# How a Small Helical Binder Holds an Acyl Carrier Protein

## The starting design and how it sits

The target is an acyl carrier protein from Bacillales, and the sequence may be one domain of it. Proteins of this family carry growing acyl chains during fatty acid synthesis.

Target sequence: MITRIKEKYLQLFQISIPVEELDNDADLFGPESPFGLDSMDVLMFINELKEEFGLEYNQINTDAFKTINNIVEFIESQKGIESKNSIK

Starting binder sequence: SDIEKAVVLRVLFADDLIGESDEELREYYAEVLREAGVSSAEEARRLRRFVRRFKERMRRAGRLTALKERLFNIVIDLADELEEALENQ

The two are predicted to dock like this:
Amino acid sequence: MITRIKEKYLQLFQISIPVEELDNDADLFGPESPFGLDSMDVLMFINELKEEFGLEYNQINTDAFKTINNIVEFIESQKGIESKNSIK
Amino acid sequence: SDIEKAVVLRVLFADDLIGESDEELREYYAEVLREAGVSSAEEARRLRRFVRRFKERMRRAGRLTALKERLFNIVIDLADELEEALENQ
């Protein structure tokens, strides 16, 4: 899941770095982000993730999308608690 | 701002509205604008500008579906009407 999220981010914004160089806790948008992405960029990315992961509006706000780890937590919260025997 | 982001998100996640009439959609989004806290002509004007710009960014990126375009246009029209109404108070 993390790799898919990072790939969507890098592809959508045309950023040419290896996936492994994107820090899971780095700010993805705003003045602290390394790529200068703004409020419209976060909304574009939320739309991409909605299509990729089937997100629902419940508890959606842009603050949930500040870092890769935040996004993982948000997507997992929408799917509920997965058992340790989920598909691998 | 938070108003613009909230309204745009309500459009992006509105796939289940595809079968509604224009009148039903206007009523729905009029309430969305009230819930988001649009209470001044300046806020309505900023919302209209932001939504128009975002719609065009989606179009340029190839992400603007017919449903989303229809909904963004409804929001733009409502924001324009709300701006005029608030200026006349």
């Amino acid at each position: 899941m993390i790799t898919r999220i990072k790939e969507k981010y890098l592809q959508l914004f045309q950023i040419s770095i290896p996936v492994e160089e994107l820090d899971n806790d780095a700010d993805l948008f705003g003045p602290e982000s390394p790529f200068g992405l703004d409020s419209m960029d976060v909304l574009m990315f939320i739309n991409e993730l909605k299509e990729e992961f089937g997100l629902e509006y419940n508890q959606i706000n842009t603050d949930a999308f500040k870092t890769i780890n935040n996004i993982v937590e948000f997507i997992e919260s929408q799917k509920g608690i997965e058992s340790k025997n989920s598909i691998k | 701002s938070d108003i613009e982001k909230a309204v745009v998100l309500r459009v992006l996640f509105a796939d289940d509205l595809i079968g509604e009439s224009d009148e039903e959609l206007r009523e729905y989004y009029a309430e969305v604008l009230r819930e988001a806290g649009v209470s001044s002509a300046e806020e309505a004007r900023r919302l209209r500008r932001f939504v128009r710009r975002f719609k065009e960014r989606m179009r340029r990126a190839g992400r603007l579906t017919a449903l989303k375009e229809r909904l963004f246009n409804i929001v733009i029209d409502l924001a324009d009407e709300l701006e005029e109404a608030l200026e006349n108070q």

The binder is a helical minibinder that meets the target mainly through its helices 1 and 3. From helix 1, Leu9 and Phe13 reach into a greasy patch that includes the target's Ile46 and Ile60, while Lys5 and Val8 rest against the target's Leu43. From helix 3, Phe50 and Phe54 cover the target's Met40 and Leu43.

Charges frame this core. The binder's Arg57 pairs with the target's Asp38 and Asp41, its Arg63 with Glu48, and its Asp15 with Lys50. At the edge, Lys68 in the binder's helix 4 sits close to the target's Lys50, positive facing positive.

Every structure and every binding outcome here is a computed estimate, and only experiments could confirm it. Each mutant is compared with the incumbent, the best design so far, and its swaps are kept only if it takes that place.

## The aromatic core and its edge

Entry for the p.Phe13Asp, p.Arg53His and p.Phe54Trp variant of this binder. Verdict: a severely impaired binder, by prediction. The incumbent stays. In it, Phe13 touches the target's Ile46, Lys50, Leu55, Glu56, Tyr57 and Ile60, while Arg53 and Phe54 on helix 3 both lie on Met40. The mutant's modelled placement is too uncertain to read new contacts from. A likely factor is the negative charge put where a greasy ring was, though three swaps share the result.

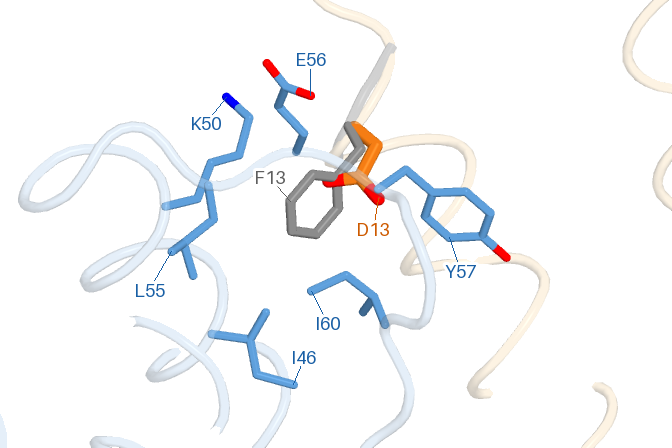
Close-up of p.Phe13Asp laid onto the earlier design's pose, with the old side chain in gray, the new one in orange and the target's Ile46, Lys50, Leu55, Glu56, Tyr57 and Ile60 in blue. In every panel, a dashed line is a polar contact in that particular model; the text goes by what most predictions agree on, which may be fewer bonds.

Following p.Ala41Pro and p.Lys68Gln, this binder is predicted to bind the target more tightly. It becomes the incumbent, and both swaps carry forward. Position 41, on helix 3, has no steady contact with the target before or after. At position 68, on helix 4, a lysine crowding the target's Lys50 gives way to a neutral glutamine that hydrogen-bonds to Asn47. Relief from like charges probably helps, but the pair was tested together. The backbone of the binder's Leu12 also gains a hydrogen bond to Lys50.

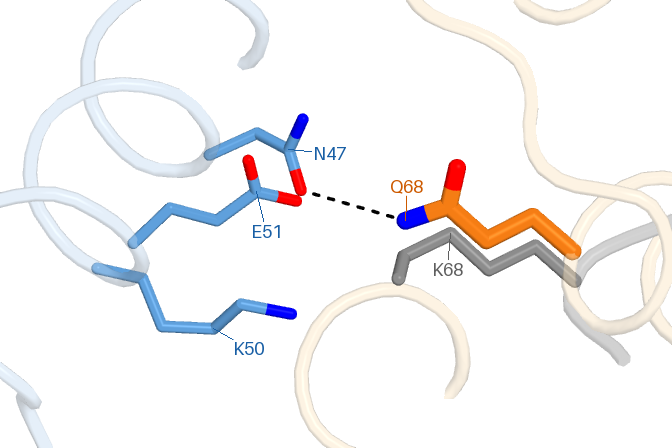
Close-up of p.Lys68Gln with the target's Asn47, Lys50 and Glu51.

Change: p.Leu12Asn and p.Phe50Gln. Predicted effect on the binder's hold on the target: looser. Both swaps are dropped. On helix 1, Asn12 keeps the contact with the target's Asn47 and the backbone hydrogen bond to Lys50. On helix 3, Phe50 had covered Met40 and Leu43, whereas Gln50 only grazes Met40. Lys5 and Leu9 pick up contacts with Leu43 and Tyr57, evidently without making up the difference. Lost greasy surface at position 50 may explain part of this, but the swaps aren't separated.

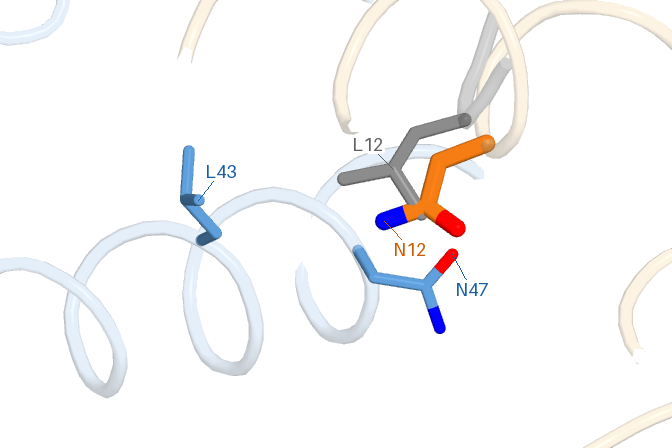
Close-up of p.Leu12Asn with the target's Leu43 and Asn47.

## The acidic corner and the loop

p.Val8Ile and p.Arg57Trp together yield a binder that, compared to the incumbent, is predicted to grip the target less firmly. The incumbent stands. Ile8, on helix 1, rests on the target's Leu43 just as Val8 did. On helix 3, Arg57 had paired with Asp38 and Asp41; Trp57 still lies against Met40, Asp41 and Met44 but carries no charge. Losing those ion pairs is a plausible cause, though Gln68 also loses its hydrogen bond to Asn47.

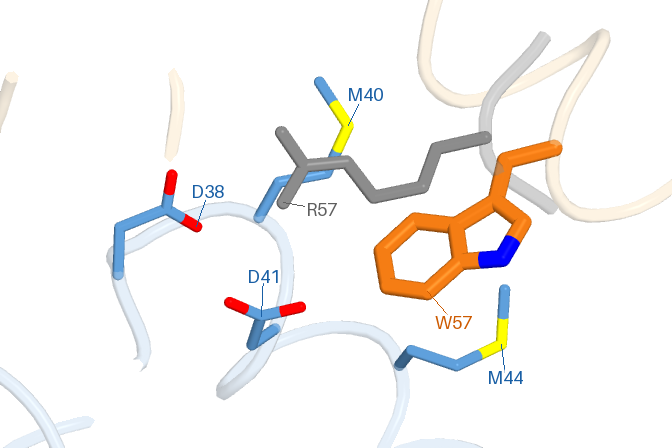
Close-up of p.Arg57Trp with the target's Asp38, Met40, Asp41 and Met44.

Entry for the p.Leu9Ile and p.Arg63Glu variant of this binder. Verdict: an impaired binder, by prediction. Neither swap is kept. Ile9, on helix 1, stays on the target's Leu43 and Ile60 but trades Ile46 for Tyr57. In the loop, Arg63 had formed a salt bridge with Glu48, and Glu63 now sets a second negative charge beside it. That repulsion likely contributes, although the change at position 9 can't be ruled out.

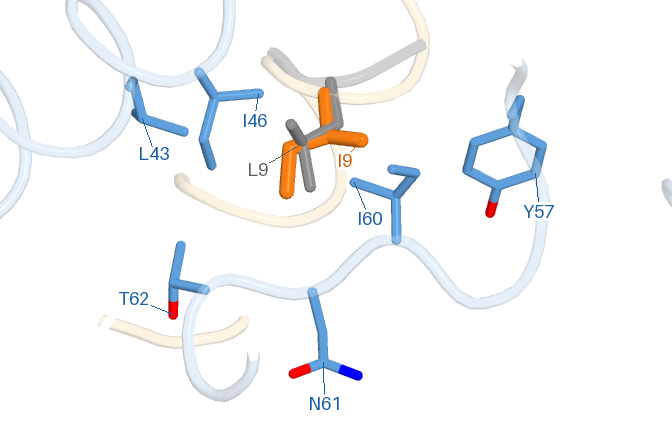
Close-up of p.Leu9Ile with the target's Leu43, Ile46, Tyr57, Ile60, Asn61 and Thr62.

Following p.Leu12Ile and p.Phe54Leu, this binder is predicted to bind the target about as tightly as the incumbent, which therefore keeps its place. Ile12 holds the same contacts as Leu12, including the backbone hydrogen bond to the target's Lys50. Leu54, on helix 3, still covers Met40 and Leu43 but lets go of Met44. Both replacements remain greasy, which may be why the pair is tolerated. Arg63 also moves against Glu48 and adds a backbone hydrogen bond to Asn47.

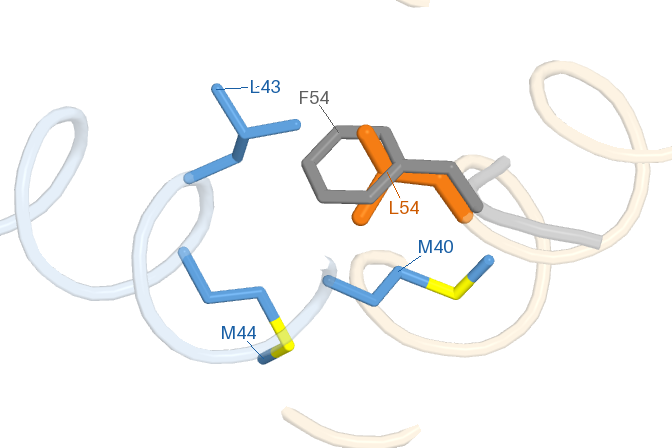
Close-up of p.Phe54Leu with the target's Met40, Leu43 and Met44.

Change: p.Lys5Gln, p.Arg10Ile and p.Arg63Ser. Predicted effect on the binder's hold on the target: looser. All three are set aside. On helix 1, position 5 moves from the target's Thr62 to Leu43, and Ile10 stays on Tyr57 as Arg10 did. In the loop, Ser63 is left with only a faint touch on Asn47. The missing charge opposite Glu48 is a reasonable suspect, but this mutant doesn't isolate it.

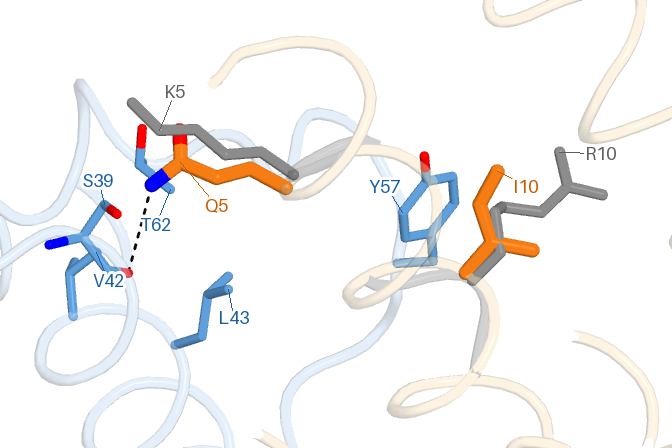
Close-up of p.Lys5Gln and p.Arg10Ile with the target's Ser39, Val42, Leu43, Tyr57 and Thr62.

p.Arg10Met and p.Arg63Trp together yield a binder that, compared to the incumbent, is predicted to grip the target far less firmly. The incumbent is unchanged. Met10 keeps the contact with the target's Tyr57. Trp63 settles on the target's Leu12 and Met44, giving up the salt bridge with Glu48. New greasy contact evidently doesn't compensate, and the lost charge pairing may be one reason.

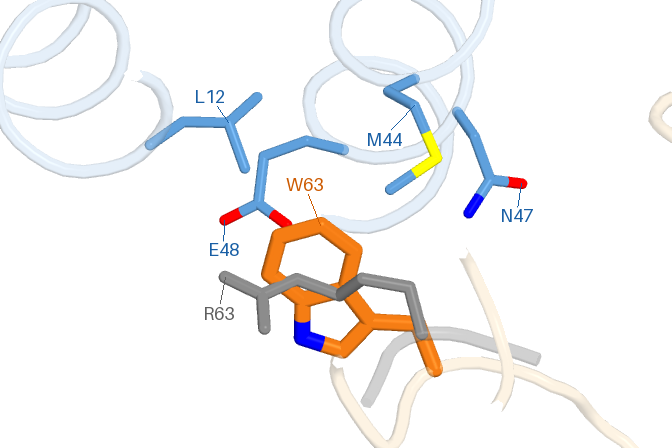
Close-up of p.Arg63Trp with the target's Leu12, Met44, Asn47 and Glu48.

## The start of helix 1

Entry for the p.Asp2Ser, p.Lys5Gln and p.Glu20Trp variant of this binder. Verdict: an improved binder, by prediction. It becomes the incumbent, and all three swaps carry forward. Positions 2 and 20 have no steady contact with the target before or after. Lys5 had leaned on Thr62; Gln5 lies on Leu43 and hydrogen-bonds to the backbone of Ser39. That new bond may help, but the contacts can't apportion the gain, and the same swap at position 5 also appeared in a weaker mutant with other partners.

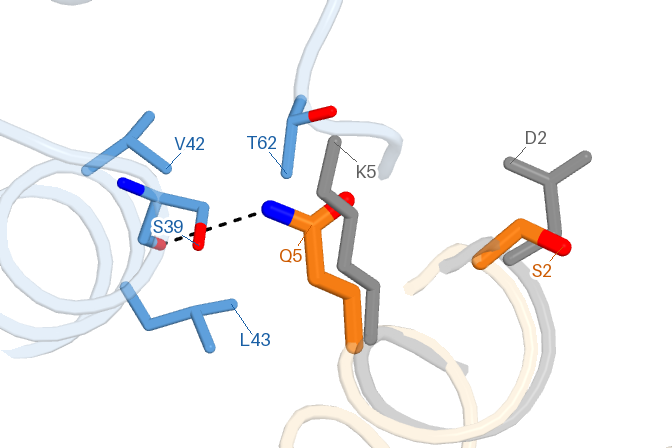
Close-up of p.Lys5Gln and p.Asp2Ser with the target's Ser39, Val42, Leu43 and Thr62.

Following p.Leu12Lys and p.Phe13Val, this binder is predicted to bind the target much less tightly. Both swaps are discarded. In the incumbent, Leu12 sits against the target's Asn47, while Phe13 spans the patch from Ile46 to Ile60. The mutant has no reliable modelled placement, so its own contacts can't be compared. Trading a large ring for a small valine probably costs greasy surface, but the lysine beside it may matter as much.

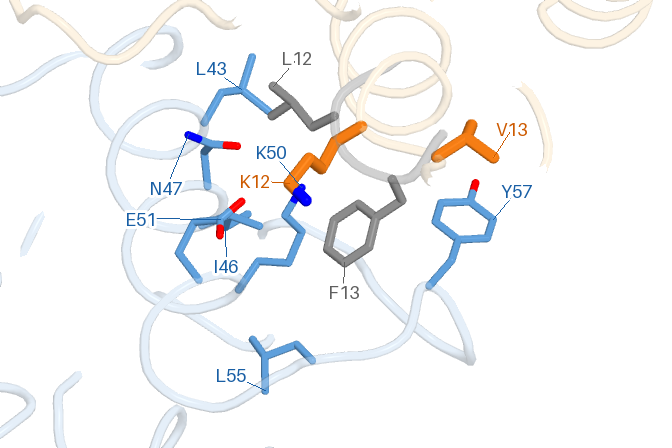
Close-up of p.Phe13Val and p.Leu12Lys laid onto the earlier design's pose, with the target's Leu43, Ile46, Asn47, Lys50, Glu51, Leu55 and Tyr57.

Change: p.Phe13Val and p.Arg57Tyr. Predicted effect on the binder's hold on the target: looser. The incumbent remains. Here the placement is readable: Val13 keeps only the target's Tyr57 out of everything Phe13 touched. The binder's new Tyr57 stays on Met40, Asp41 and Met44 and hydrogen-bonds to Asp41, but both salt bridges are gone. Lost bulk and lost charge could each contribute, and the pair doesn't say which weighs more.

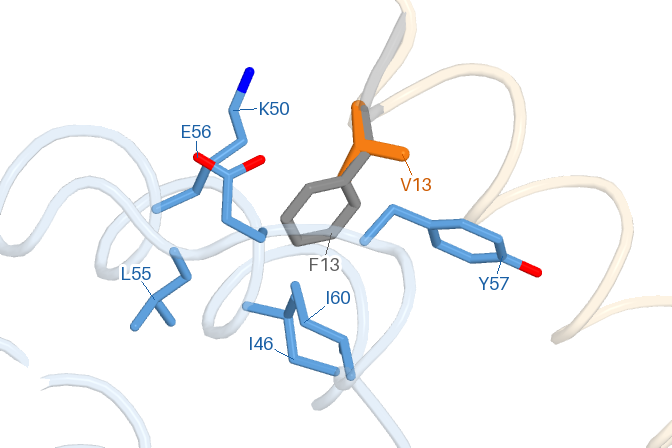
Close-up of p.Phe13Val with the target's Ile46, Lys50, Leu55, Glu56, Tyr57 and Ile60.

p.Gln5Asn and p.Arg63Tyr together yield a binder that, compared to the incumbent, is predicted to grip the target less firmly. Neither is adopted. Asn5 loses both the hydrogen bond to the backbone of the target's Ser39 and the contact with Leu43, resting on Thr62 instead. Tyr63 goes to Leu12 and Met44, as tryptophan did there, and leaves Glu48 without its partner. The lost salt bridge is again a likely contributor, not a proven one.

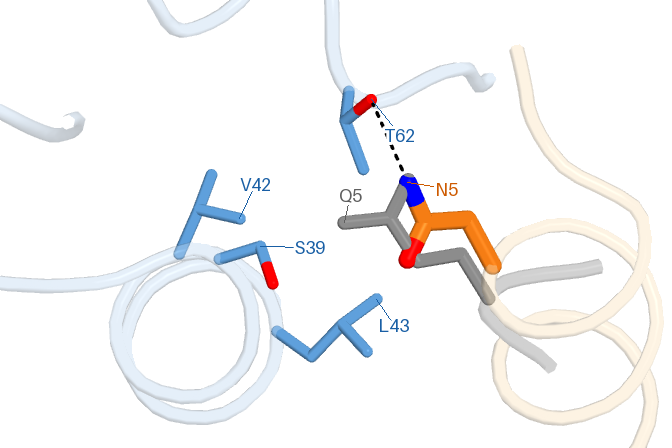
Close-up of p.Gln5Asn with the target's Ser39, Val42, Leu43 and Thr62.

## Helix 3 across the target's methionines

Entry for the p.Arg53Glu and p.Phe54Tyr variant of this binder. Verdict: an equivalent binder, by prediction. The incumbent is retained. Glu53 still rests on the target's Met40. Tyr54 keeps all of Phe54's contacts and adds hydrogen bonds to the backbone of Leu43 and Met44, while Met58 reaches Asn47. An aromatic ring is preserved at position 54, which fits the unchanged outcome; why the extra bonds bring no gain isn't clear from the contacts.

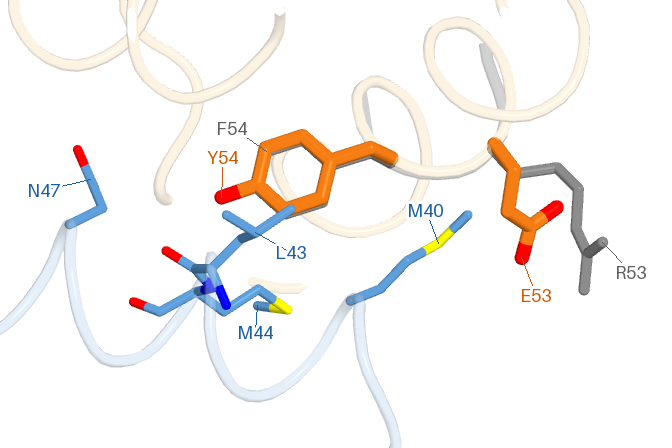
Close-up of p.Phe54Tyr and p.Arg53Glu with the target's Met40, Leu43, Met44 and Asn47.

Following p.Phe13Ile, p.Phe50Tyr and p.Phe54Val, this binder is predicted to bind the target far less tightly. None of the three is kept. Ile13 holds only the target's Tyr57, and Val54 only Met40, while Tyr50 keeps Phe50's contacts. Nearby, Gln5 leaves Leu43, Arg10 leaves Tyr57, and Leu12 loses its backbone hydrogen bond to Lys50. Smaller side chains at positions 13 and 54 probably fill the greasy surface less well.

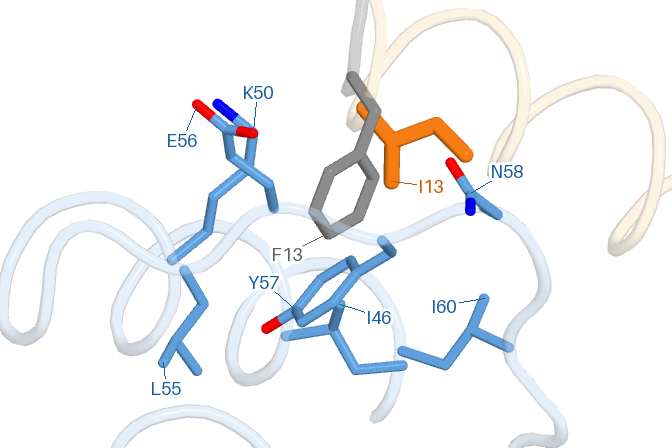
Close-up of p.Phe13Ile with the target's Ile46, Lys50, Leu55, Glu56, Tyr57, Asn58 and Ile60.

Change: p.Leu12Gln and p.Phe50Gly. Predicted effect on the binder's hold on the target: looser. The incumbent stands. Gln12 keeps the earlier contacts and adds a hydrogen bond to the backbone of the target's Leu43. Gly50, having no side chain, touches nothing steadily. Arg53 and Arg57 both leave Met40, and Arg57 loses its pairing with Asp38, while Glu4 and Met58 gain lesser contacts. The empty space at position 50 may be to blame, though the polar swap at 12 is confounded with it.

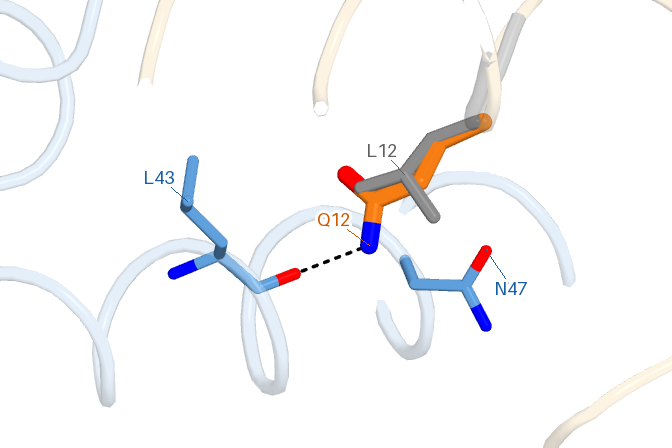
Close-up of p.Leu12Gln with the target's Leu43 and Asn47.

## Along helix 1 and out to the rim

p.Leu9Gly, p.Leu12Phe and p.Arg63Glu together yield a binder that, compared to the incumbent, is predicted to grip the target far less firmly. All are dropped. Gly9 barely reaches the target's Ile60, whereas Phe12 gains Leu43 and Ile60. Glu63 again sits near the like-charged Glu48. Arg10 loses Tyr57, and Phe13 loses Ile46. The missing side chain at 9 and the repulsion at 63 are both plausible causes.

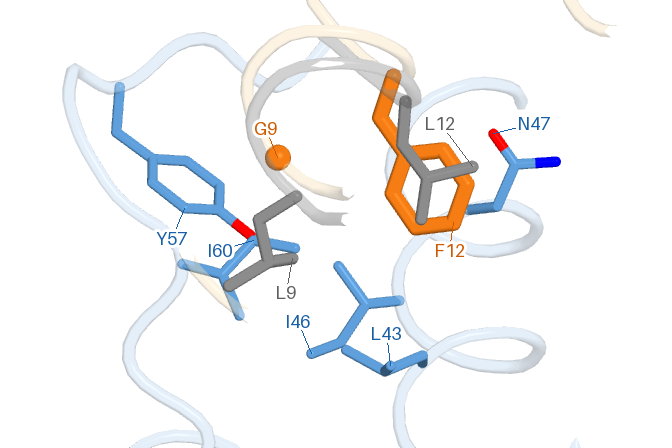
Close-up of p.Leu12Phe and p.Leu9Gly with the target's Leu43, Ile46, Asn47, Tyr57 and Ile60.

Entry for the p.Val8Ile, p.Arg10Trp and p.Gln68Asn variant of this binder. Verdict: an impaired binder, by prediction. The incumbent keeps its place. Ile8 still sits on the target's Leu43, and Trp10 adds Ile60 to its contact with Tyr57. Asn68, a shorter side chain than glutamine, loses the hydrogen bond to Asn47 and finds no steady replacement. That loss may contribute, but the three swaps can't be untangled.

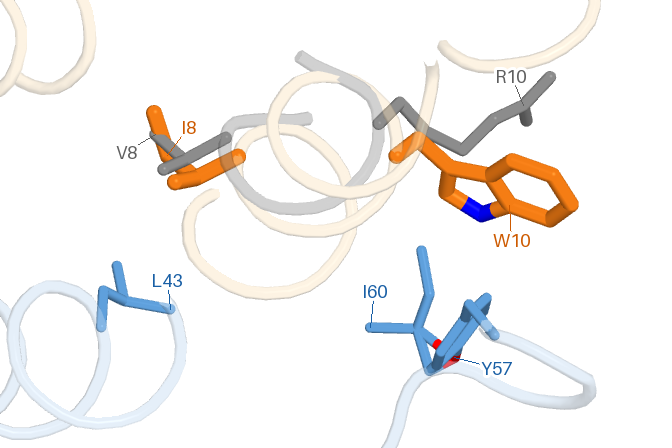
Close-up of p.Arg10Trp and p.Val8Ile with the target's Leu43, Tyr57 and Ile60.

Following p.Leu9Val and p.Arg63Gln, this binder is predicted to bind the target less tightly. Neither swap carries forward. Val9 gives up the target's Leu43 and Ile46, keeping Ile60 and adding Tyr57. Gln63 still hydrogen-bonds to Glu48 but has no charge to offer it. Less greasy bulk at 9 and a weaker partner at 63 both fit the result.

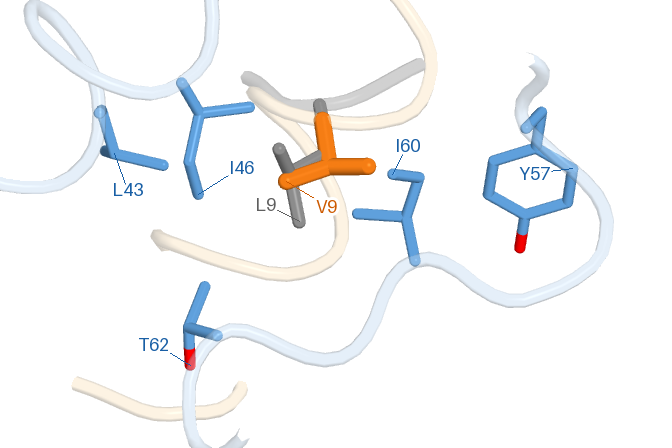
Close-up of p.Leu9Val with the target's Leu43, Ile46, Tyr57, Ile60 and Thr62.

Change: p.Gln5His and p.Arg53Phe. Predicted effect on the binder's hold on the target: neither tighter nor looser. The incumbent stays. His5 loses the hydrogen bond to the backbone of the target's Ser39 but covers Leu43 and Thr62. Phe53 remains on Met40, as arginine did. The added contact with Thr62 may offset the lost bond, though a change at 53 could mask an effect.

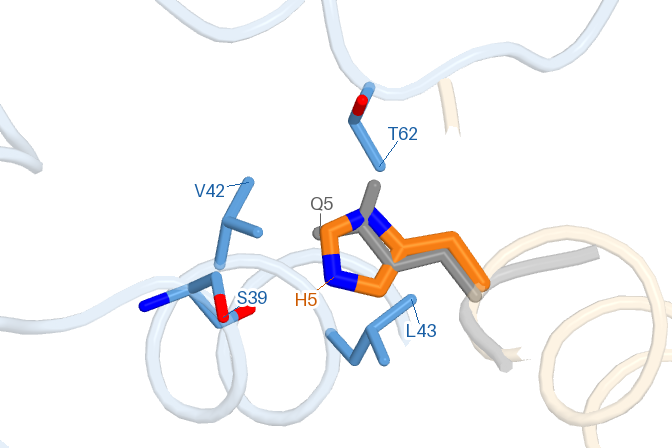
Close-up of p.Gln5His with the target's Ser39, Val42, Leu43 and Thr62.

## The whole interface

The overall best design is the mutant that brought in p.Asp2Ser, p.Lys5Gln and p.Glu20Trp, on top of p.Ala41Pro and p.Lys68Gln. It is predicted to bind better than the starting design.

Final binder sequence: SSIEQAVVLRVLFADDLIGWSDEELREYYAEVLREAGVSSPEEARRLRRFVRRFKERMRRAGRLTALQERLFNIVIDLADELEEALENQ

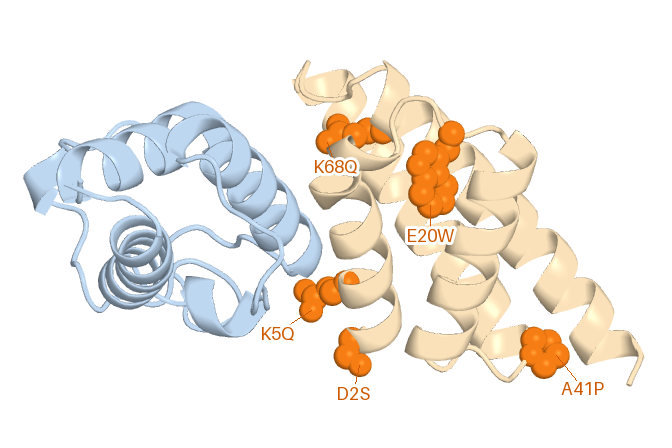
The whole final complex, with the target in pale blue, the binder in pale orange and the side chains that differ from the start as orange spheres.

## What this target wants from a binder

The predictions favor a greasy core on helix 1. Position 13 wants a large aromatic: aspartate, valine and isoleucine all appear only in weaker mutants. Position 9 wants leucine, since isoleucine, valine and glycine fare no better. Position 12 accepts isoleucine, while asparagine, glutamine, lysine and phenylalanine all sit in losing combinations.

On helix 3, phenylalanine is the safest choice at position 50. Position 54 tolerates leucine or tyrosine, but valine and tryptophan occur in much weaker mutants. Position 53 is more forgiving, taking glutamate or phenylalanine without a predicted loss.

Around that core, the target's acidic residues call for positive charge. Arginine at 57 faces Asp38 and Asp41, and arginine at 63 faces Glu48; every replacement tried at either position belongs to a weaker mutant. Near the target's Lys50, a neutral glutamine at 68 looks better than lysine, and asparagine seems too short. At position 5, glutamine and histidine look similar, with asparagine less promising.

Avoid, then, charge in the greasy patch, shrunken side chains at its center, and negative charge beside Glu48. Be wary, too, of counting contacts as gains: swaps at 8 and 10 kept theirs in mutants that still weakened. Because swaps were always tested in groups, these are leanings for each position, not isolated effects.